# An antibody Fv against ribosomal protein uS10

The binder covers a surface of strands, a helix and adjoining loops on small ribosomal subunit protein uS10 from Rhodopirellula baltica. All structures and binding outcomes here are computed predictions, not laboratory measurements.

Target: MSTGPSEVIRIRMEAYDHAVLDQSARDIVDTVKATASIVHGPIPLPTRIERYTVLSSPFVNKKARQQYEIRTHKRLVDIVQASAKTIEALNKLSLPAGVDIKIKASAR

Starting binder: VH: QVQLVQSGAEVKKPGASVKVSCKAFGYTFTYYNIHWVRQAPGQGLEWVGWILANLGLTNYAQKFQGRVTMTRDTSISTAYMELSRLRSDDTAVYYCARLDNPDDDDSPFDYWGQGTMVTVSS VL: DIQMTQSPSSVSASVGDRVTIACRASQSISKKLNWYQQRPGKAPQLLIYAASNLQSGVPSRFSGSGSGTDFTLTINSLQPEDFATYYCQQDRGFYVTFGGGTKLEIK

Predicted structure:
């Protein structure tokens, strides 16, 4: 079995809330499967962590400092044999605010 | 060197169609998305849509749905944008741009064609 | 669709000045914002991606910041080649939108 030019398209997903992200990934997988495309994933990608130090008062002391981190969770979904119906279905899918997605031609 | 080279300027009458080409050099054409962006004289940038070069799948801005068709020919690494039922407010420079293949989730337009002026006048 | 609002629409400045350009999104786009420079008669060129990352070959006098809805492009010590129009572009989802642009003119 051979493949011609890359027949895979890739959806990259991210969100701050991993539960919302995983539900959205399930919705995408279900949507894609309904268009007779083959789905691989969702595959977790490394979480991005951004750390910040914020002063909570005009006077600097150990108790006045707070540290925050923001975690960005990521998932990957590969679609094999995607069709125009696949793109149309994905465009109609209602994803929650805070979930970012991108669709790209796959580089093998 | 990555380069996108577009077809030459076009002058059209209202109601006609125009087809702009964008030939890719210096990279594997089927690994990237091509976007089309236009700019009316003295105006900002307006996104028209994208095509996945590998499968030829497309997505268009709502404004152009039903009037734009994007295609590609992988054998000559060329993307096309055709806009039909032209109006005077379609007068613009039309650019093709490659969507970067970033490490993570970043998707800037890293290379742009030189632009194709399309003038629609009676 | 996510609307992008740039301000100011134009600014006059002198070589050596520091200039700040703002971009606001109608809803949070996290750090999914890119900045482009367009010189007259030329195609746009990428300056900054993911809000704050300089594209290769872009001078260090350019910097970007912001997250969520409010973003800033800063040019320190303007050079003659920096007089151009600057666009922000949101990078979230299946659709793309650009800001209206900021024209930077020599005083």
């Amino acid at each position: 079995m051979s493949t011609g030019p890359s027949e895979v398209i890739r959806i990259r997903m991210e969100a701050y809330d991993h539960a919302v992200l995983d539900q959205s990934a399930r919705d995408i997988v279900d949507t894609v499967k309904a268009t007779a495309s083959i789905v691989h994933g969702p595959i977790p990608l490394p979480t991005r962590i951004e750390r910040y130090t914020v002063l909570s008062s005009p006077f600097v002391n150990k108790k006045a400092r707070q540290q925050y981190e923001i975690r960005t969770h990521k998932r990957l979904v590969d679609i094999v044999q995607a069709s125009a119906k696949t793109i149309e279905a994905l465009n109609k899918l209602s994803l929650p605010a805070g979930v970012d997605i991108k669709i790209k031609a796959s580089a093998r | 060197q990555v380069q996108l080279v577009q077809s030459g300027a076009e002058v059209k009458k209202p109601g006609a169609s125009v087809k702009v080409s964008c030939k890719a050099f210096g990279y594997t054409f089927t690994y990237y998305n091509i976007h089309w962006v236009r700019q009316a004289p003295g105006q900002g940038l307006e996104w028209v849509g994208w095509i996945l070069a590998n499968l030829g799948l497309t997505n268009y801005a709502q404004k152009f749905q039903g009037r734009v068709t994007m295609t590609r020919d992988t054998s000559i690494s060329t993307a096309y944008m055709e806009l039909s039922r032209l109006r005077s407010d379609d007068t613009a420079v039309y650019y093709c741009a490659r969507l970067d293949n970033p490490d993570d989730d970043d998707s800037p337009f890293d290379y742009w064609g030189q632009g194709t002026m399309v003038t629609v006048s009676s | 669709d996510i609307q992008m609002t740039q301000s100011p629409s134009s600014v006059s400045a002198s070589v050596g000045d520091r200039v700040t350009i703002a971009c606001r999104a109608s809803q949070s786009i996290s750090k999914k914002l890119n900045w482009y420079q367009q010189r007259p008669g030329k195609a746009p060129q990428l300056l900054i991606y993911a809000a704050s990352n300089l594209q290769s070959g872009v001078p260090s006098r350019f910097s970007g910041s912001g997250s969520g809805t409010d973003f800033t492009l800063t040019i320190n010590s303007l050079q003659p080649e920096d007089f151009a129009t600057y666009y922000c572009q949101q990078d979230r989802g299946f659709y793309v939108t650009f800001g209206g642009g900021t024209k930077l003119e020599i005083k």

Heavy and light denote the binder's chains, each numbered sequentially. The working design is the best so far, initially the starting binder.

## 1. Heavy 31 and 107, light 94

Q: Do heavy p.Tyr31Ser, heavy p.Ser107Asp and light p.Phe94Leu undermine the working design?

A: No, predicted binding keeps pace, and none is retained. Heavy Ser31 still touches target Ala107, while heavy Asp107 loses serine's contacts with target Lys102 and Lys104. Light Leu94 keeps phenylalanine's contacts except target Ile101. New contacts with target Ser6 and Arg12 may compensate.

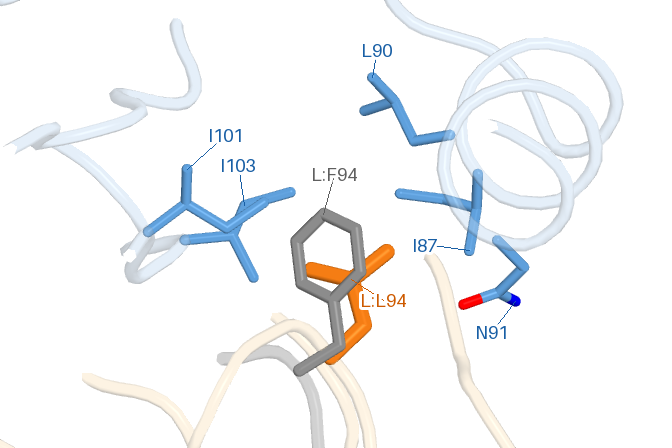
Light p.Phe94Leu, with the old side chain gray, the new orange, and target residues including Leu90, Asn91 and Ile103 blue. Dashes in these pictures mark polar contacts in a single prediction; the text follows the consensus of the predictions, so the two can differ.

## 2. Heavy 54

Q: Is heavy p.Asn54Ser an improvement?

A: No, it is predicted to be a large step backward. Heavy Asn54 hydrogen-bonds to the target Val8 backbone and touches target Ala105. Serine may be too short to substitute, but the variant cannot be placed reliably enough to tell.

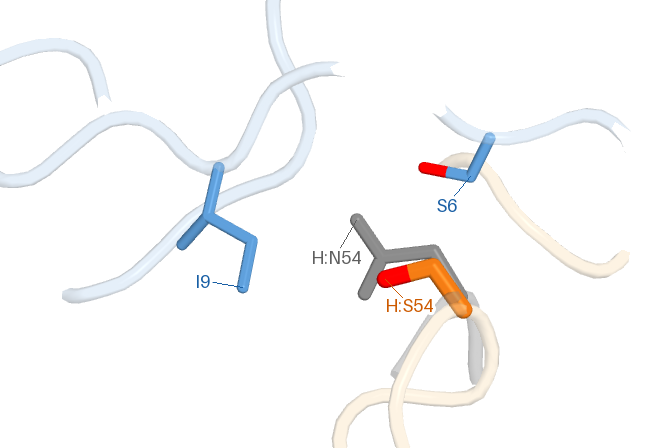
Heavy p.Asn54Ser near target Ser6 and Ile9, with the old binder overlaid on the new pose.

## 3. Heavy 57

Q: Does heavy p.Leu57Tyr bind more tightly or more loosely?

A: Far more loosely, by prediction. Heavy Leu57 rests against target Ala82, Ser83 and Ile87. A bulky, hydroxyl-bearing ring may fit poorly there, though the resulting pose is uncertain.

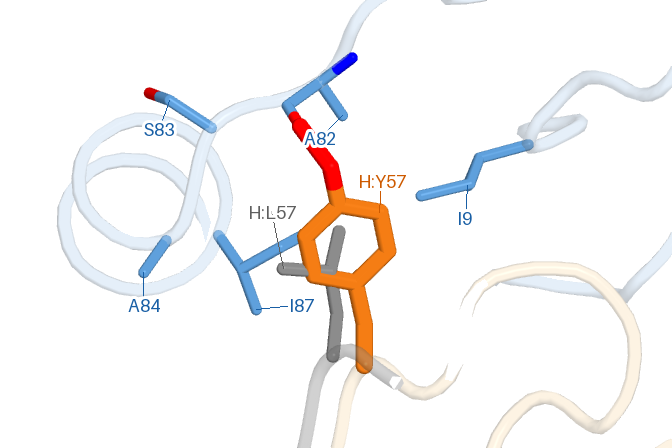
Heavy p.Leu57Tyr beside target Ala82, Ser83 and Ile87.

## 4. Light 32 and 94

Q: Do light p.Lys32Trp and p.Phe94Leu undermine what already works?

A: No, they build on it in the prediction, and both carry forward. Light 32 trades a salt bridge with target Glu14 for packing against target Lys102. As the pose shifts, light Leu94 keeps target Leu90 and Ile103, gains Ile87, and leaves Asn91 and Ile101. Nonpolar packing may explain the gain, but neither change is isolated.

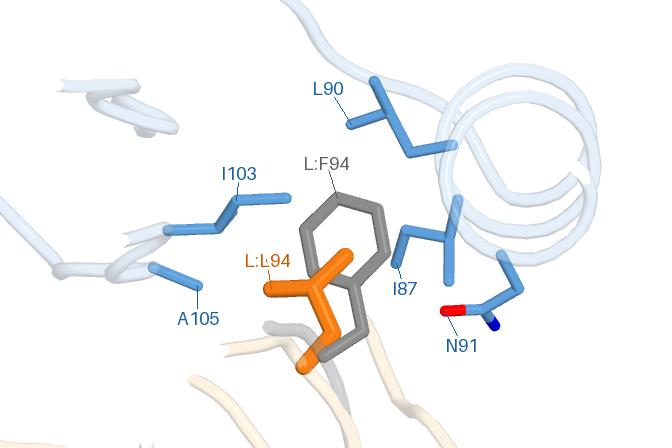
Light p.Phe94Leu near target Ile87, Leu90 and Ile103, with the old binder overlaid.

## 5. Light 93

Q: Is light p.Gly93Arg an improvement?

A: No, it is computed to be on par, so glycine stays. Where glycine grazes target Ile103, arginine hydrogen-bonds to the target backbone at Leu90, Asn91 and Leu93. Losses elsewhere, including heavy Asn33's bond to target Ala105, may offset this.

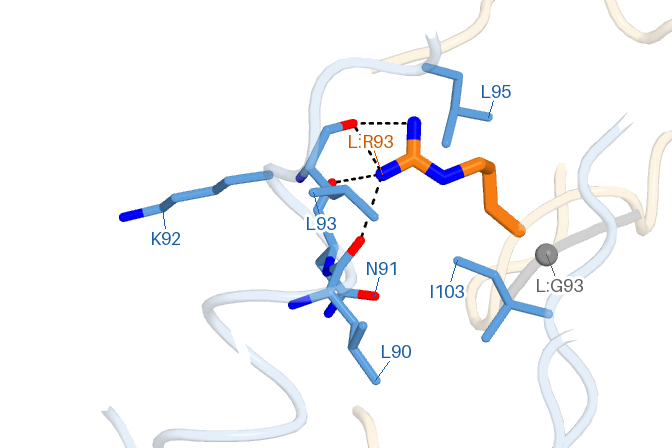
Light p.Gly93Arg beside target Leu90, Asn91 and Leu93.

## 6. Heavy 54, light 93

Q: Do heavy p.Asn54Gly and light p.Gly93Arg tighten or loosen binding?

A: Neither; expected binding is similar, and the working design stands. The binder shifts, and heavy 54 swaps a hydrogen bond to the target Pro5 backbone for one from its own backbone to target Glu7. Light Arg93 bonds to the backbones of target Leu90 and Leu93. Asparagine thus seems dispensable in this setting.

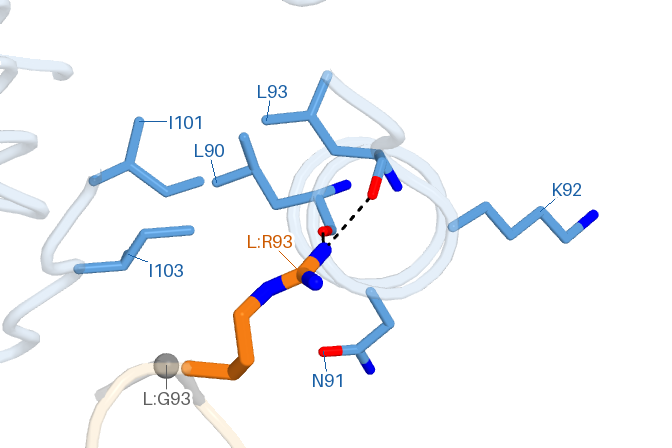
Light p.Gly93Arg near target Leu90, Leu93 and Ile103.

## 7. Light 28

Q: Does light p.Ser28Arg undermine the working design?

A: No, it improves predicted binding and is kept. Serine only brushes target Asp100, whereas the longer, positive arginine forms a salt bridge with it, the likely source of the gain.

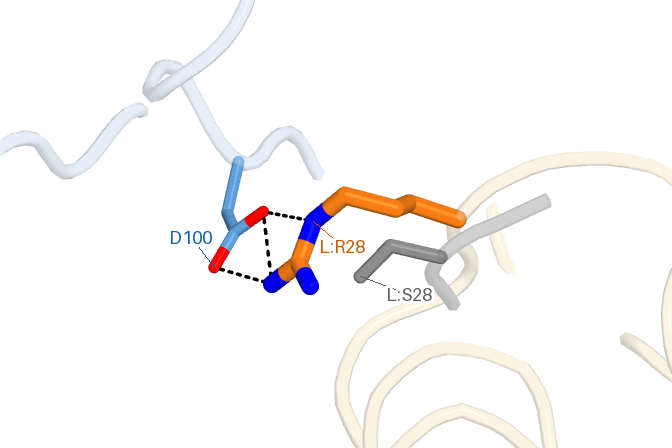
Light p.Ser28Arg beside target Asp100.

## 8. Light 28, 30 and 32

Q: Are light p.Arg28Ser, p.Ser30Arg and p.Trp32Gln an improvement?

A: Yes, a slight predicted improvement, and all three enter the working design. Light 28 gives up its salt bridge. Light 30, previously just touching target Asp100, now forms salt bridges with target Glu14 and Asp100 and lies against Tyr16 and Gly98. Light Gln32 replaces tryptophan's packing with hydrogen bonds to target Asp100 and Lys102. This polar network plausibly suits the charged patch, although the pose also moves.

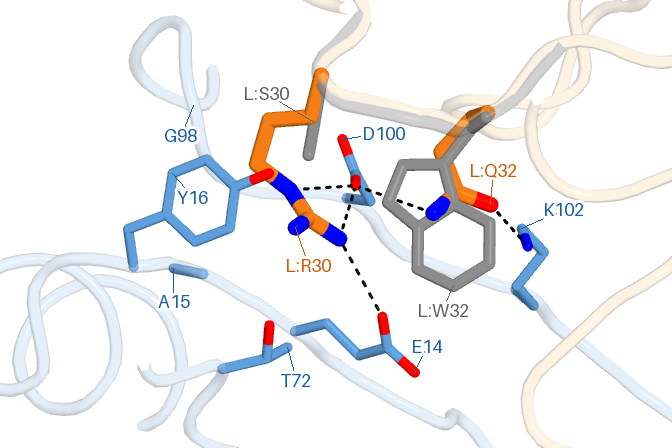
Light p.Ser30Arg and p.Trp32Gln near target Glu14, Tyr16, Asp100 and Lys102, with the old binder overlaid.

## 9. Heavy 54, light 32 and 93

Q: With heavy p.Asn54Gly, light p.Gln32Trp and light p.Gly93Arg, is binding tighter or looser?

A: Much looser, as modelled. Heavy 54 exchanges bonds to the target Ser6 and Val8 backbones for one to Glu7, and light 32 loses its hydrogen bond to target Lys102. Light Arg93 adds backbone bonds, but the binder shifts and heavy Asn33 loses both of its own. Design 6 tolerates these same three residues, so context appears to matter.

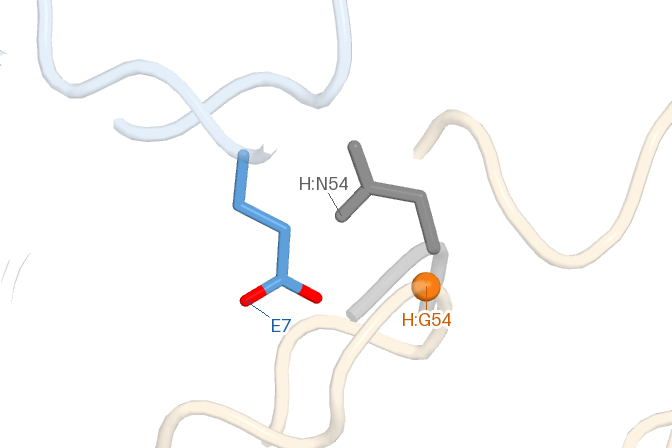
Heavy p.Asn54Gly near target Glu7, with the old binder overlaid.

## 10. Light 91 and 92

Q: Do light p.Asp91Tyr and p.Arg92Asn undermine the working design?

A: Probably, the prediction suggests, and neither is kept. Light 91 loses its salt bridge to target Lys102. Light 92 trades its salt bridge to target Asp100 for a hydrogen bond and releases the target backbone at Pro96, Val99 and Ile101. Neutral side chains seem poorer partners for these charges.

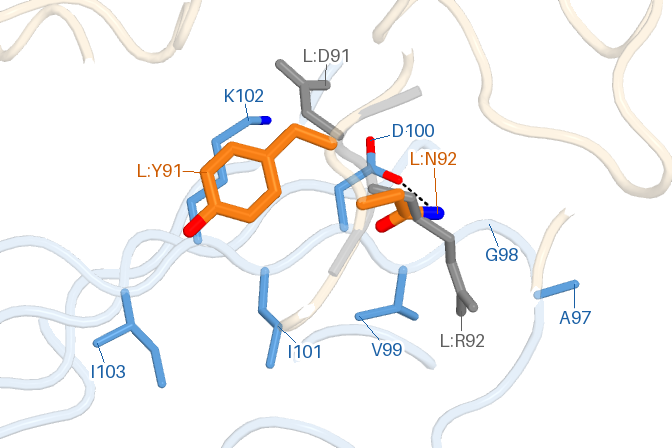
Light p.Asp91Tyr and p.Arg92Asn beside target Val99, Asp100 and Lys102.

## 11. Heavy 55 and 103

Q: Are heavy p.Leu55Ser and p.Asp103Glu an improvement?

A: No, predicted binding falls sharply. Heavy Ser55 hydrogen-bonds to target Glu7 but lacks leucine's nonpolar contact with target Ile9. Heavy 103 loses its backbone bond to target Arg12, and the shifted pose breaks heavy Asn33's bonds. Either change could be responsible.

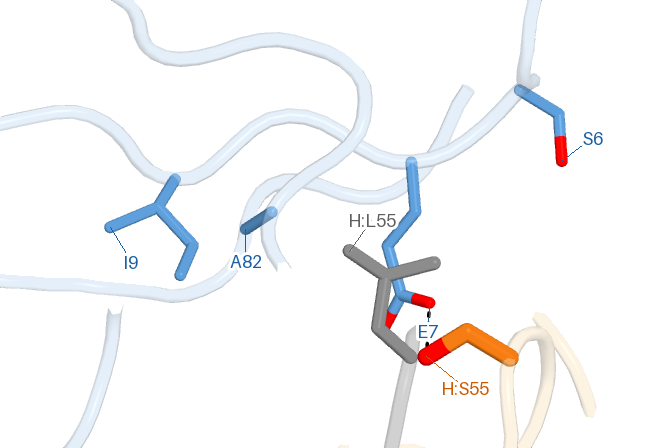
Heavy p.Leu55Ser near target Glu7 and Ile9.

## 12. Heavy 31 and 55

Q: Do heavy p.Tyr31Gly and p.Leu55Ser tighten or loosen binding?

A: They are expected to loosen it greatly. Heavy Gly31 scarcely reaches target Ala107, where tyrosine rests, and heavy 55 again loses target Ile9 as the pose moves. Two poor designs sharing Ser55 suggest that leucine matters, without proving it.

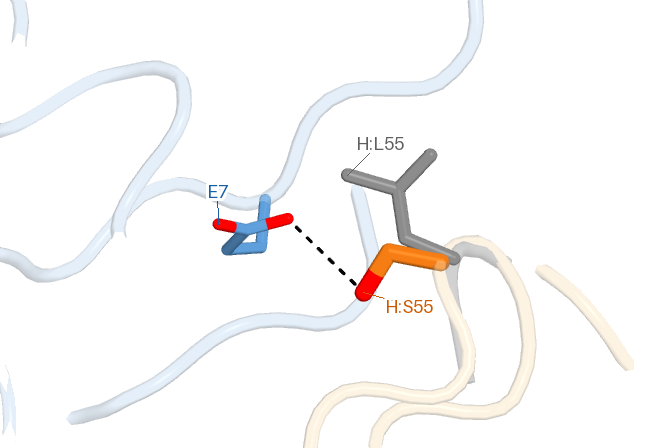
Heavy p.Leu55Ser beside target Glu7, with the old binder overlaid.

## 13. Heavy 31, light 30

Q: Do heavy p.Tyr31Gln and light p.Arg30Val undermine what already works?

A: Yes, severely, by prediction. Valine cannot form arginine's salt bridges to target Glu14 and Asp100, and glutamine replaces the ring touching target Ala107. No dependable pose emerges, so the cause remains uncertain.

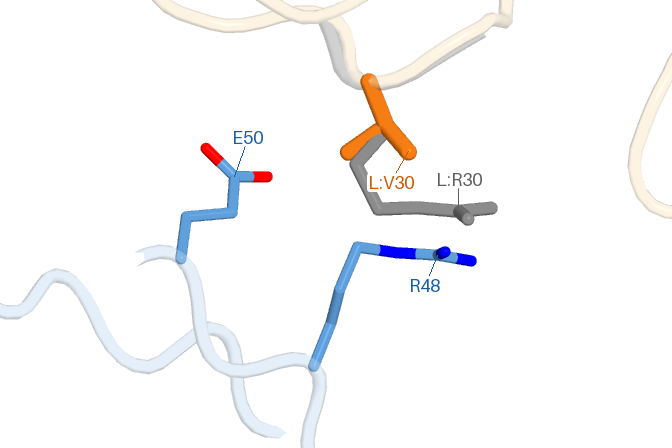
Light p.Arg30Val with target Arg48 and Glu50, with the old binder overlaid.

## 14. Light 93

Q: Is light p.Gly93Arg an improvement on the current working design?

A: No, predicted binding is on par, and glycine remains. Glycine skims target Ile101, while arginine touches target Leu95 and bonds to the Pro96 and Val99 backbones. Light Arg92 loses its own bond to target Val99, so contacts may simply be redistributed.

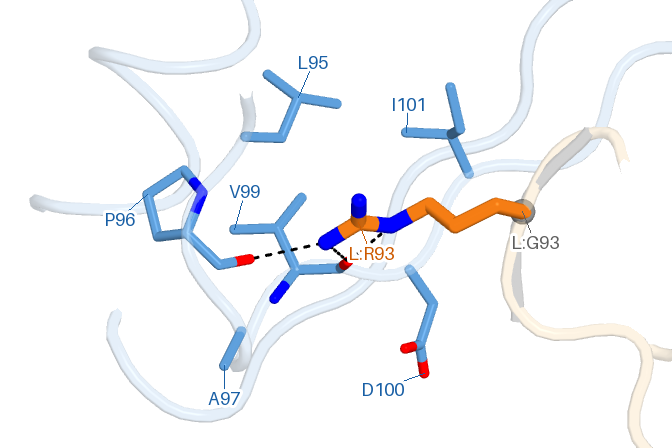
Light p.Gly93Arg near target Leu95, Pro96 and Val99.

## The overall best

Design 8 ranks highest, with predicted binding far better than the start. Its net changes are light p.Ser30Arg, p.Lys32Gln and p.Phe94Leu.

Final binder: VH: QVQLVQSGAEVKKPGASVKVSCKAFGYTFTYYNIHWVRQAPGQGLEWVGWILANLGLTNYAQKFQGRVTMTRDTSISTAYMELSRLRSDDTAVYYCARLDNPDDDDSPFDYWGQGTMVTVSS VL: DIQMTQSPSSVSASVGDRVTIACRASQSIRKQLNWYQQRPGKAPQLLIYAASNLQSGVPSRFSGSGSGTDFTLTINSLQPEDFATYYCQQDRGLYVTFGGGTKLEIK

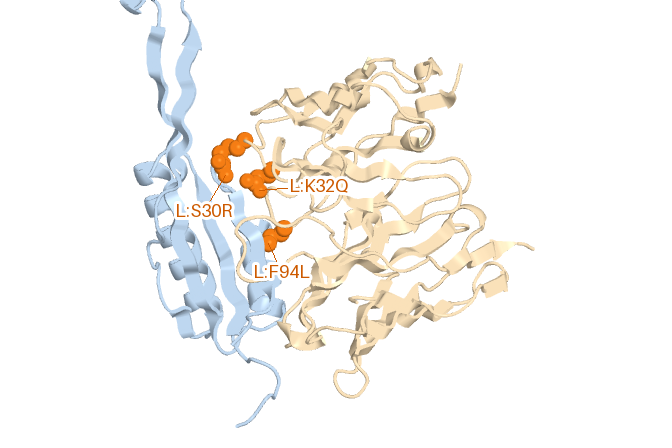
The whole final complex, target pale blue and binder pale orange, with side chains that differ from the start as orange spheres.

## What this target wants

The predictions favor complementary charges around target Glu14, Asp100 and Lys102: arginines at light 30 and probably 92, likely aspartate at light 91, and hydrogen-bonding glutamine at light 32, where tryptophan also serves in some settings.

They also favor nonpolar cover for target Ile9, Ile87, Leu90 and Ile103, supplied by heavy Trp50, Leu52, Leu55 and Leu57 and light Leu94. Heavy Asn33 and Asn54 hold the target backbone in the best model.

They disfavor serine at heavy 54, tyrosine at heavy 57, and combinations that remove heavy Leu55 or light Arg30. Extra hydrogen bonds need not help: light Arg93 makes them without a predicted gain.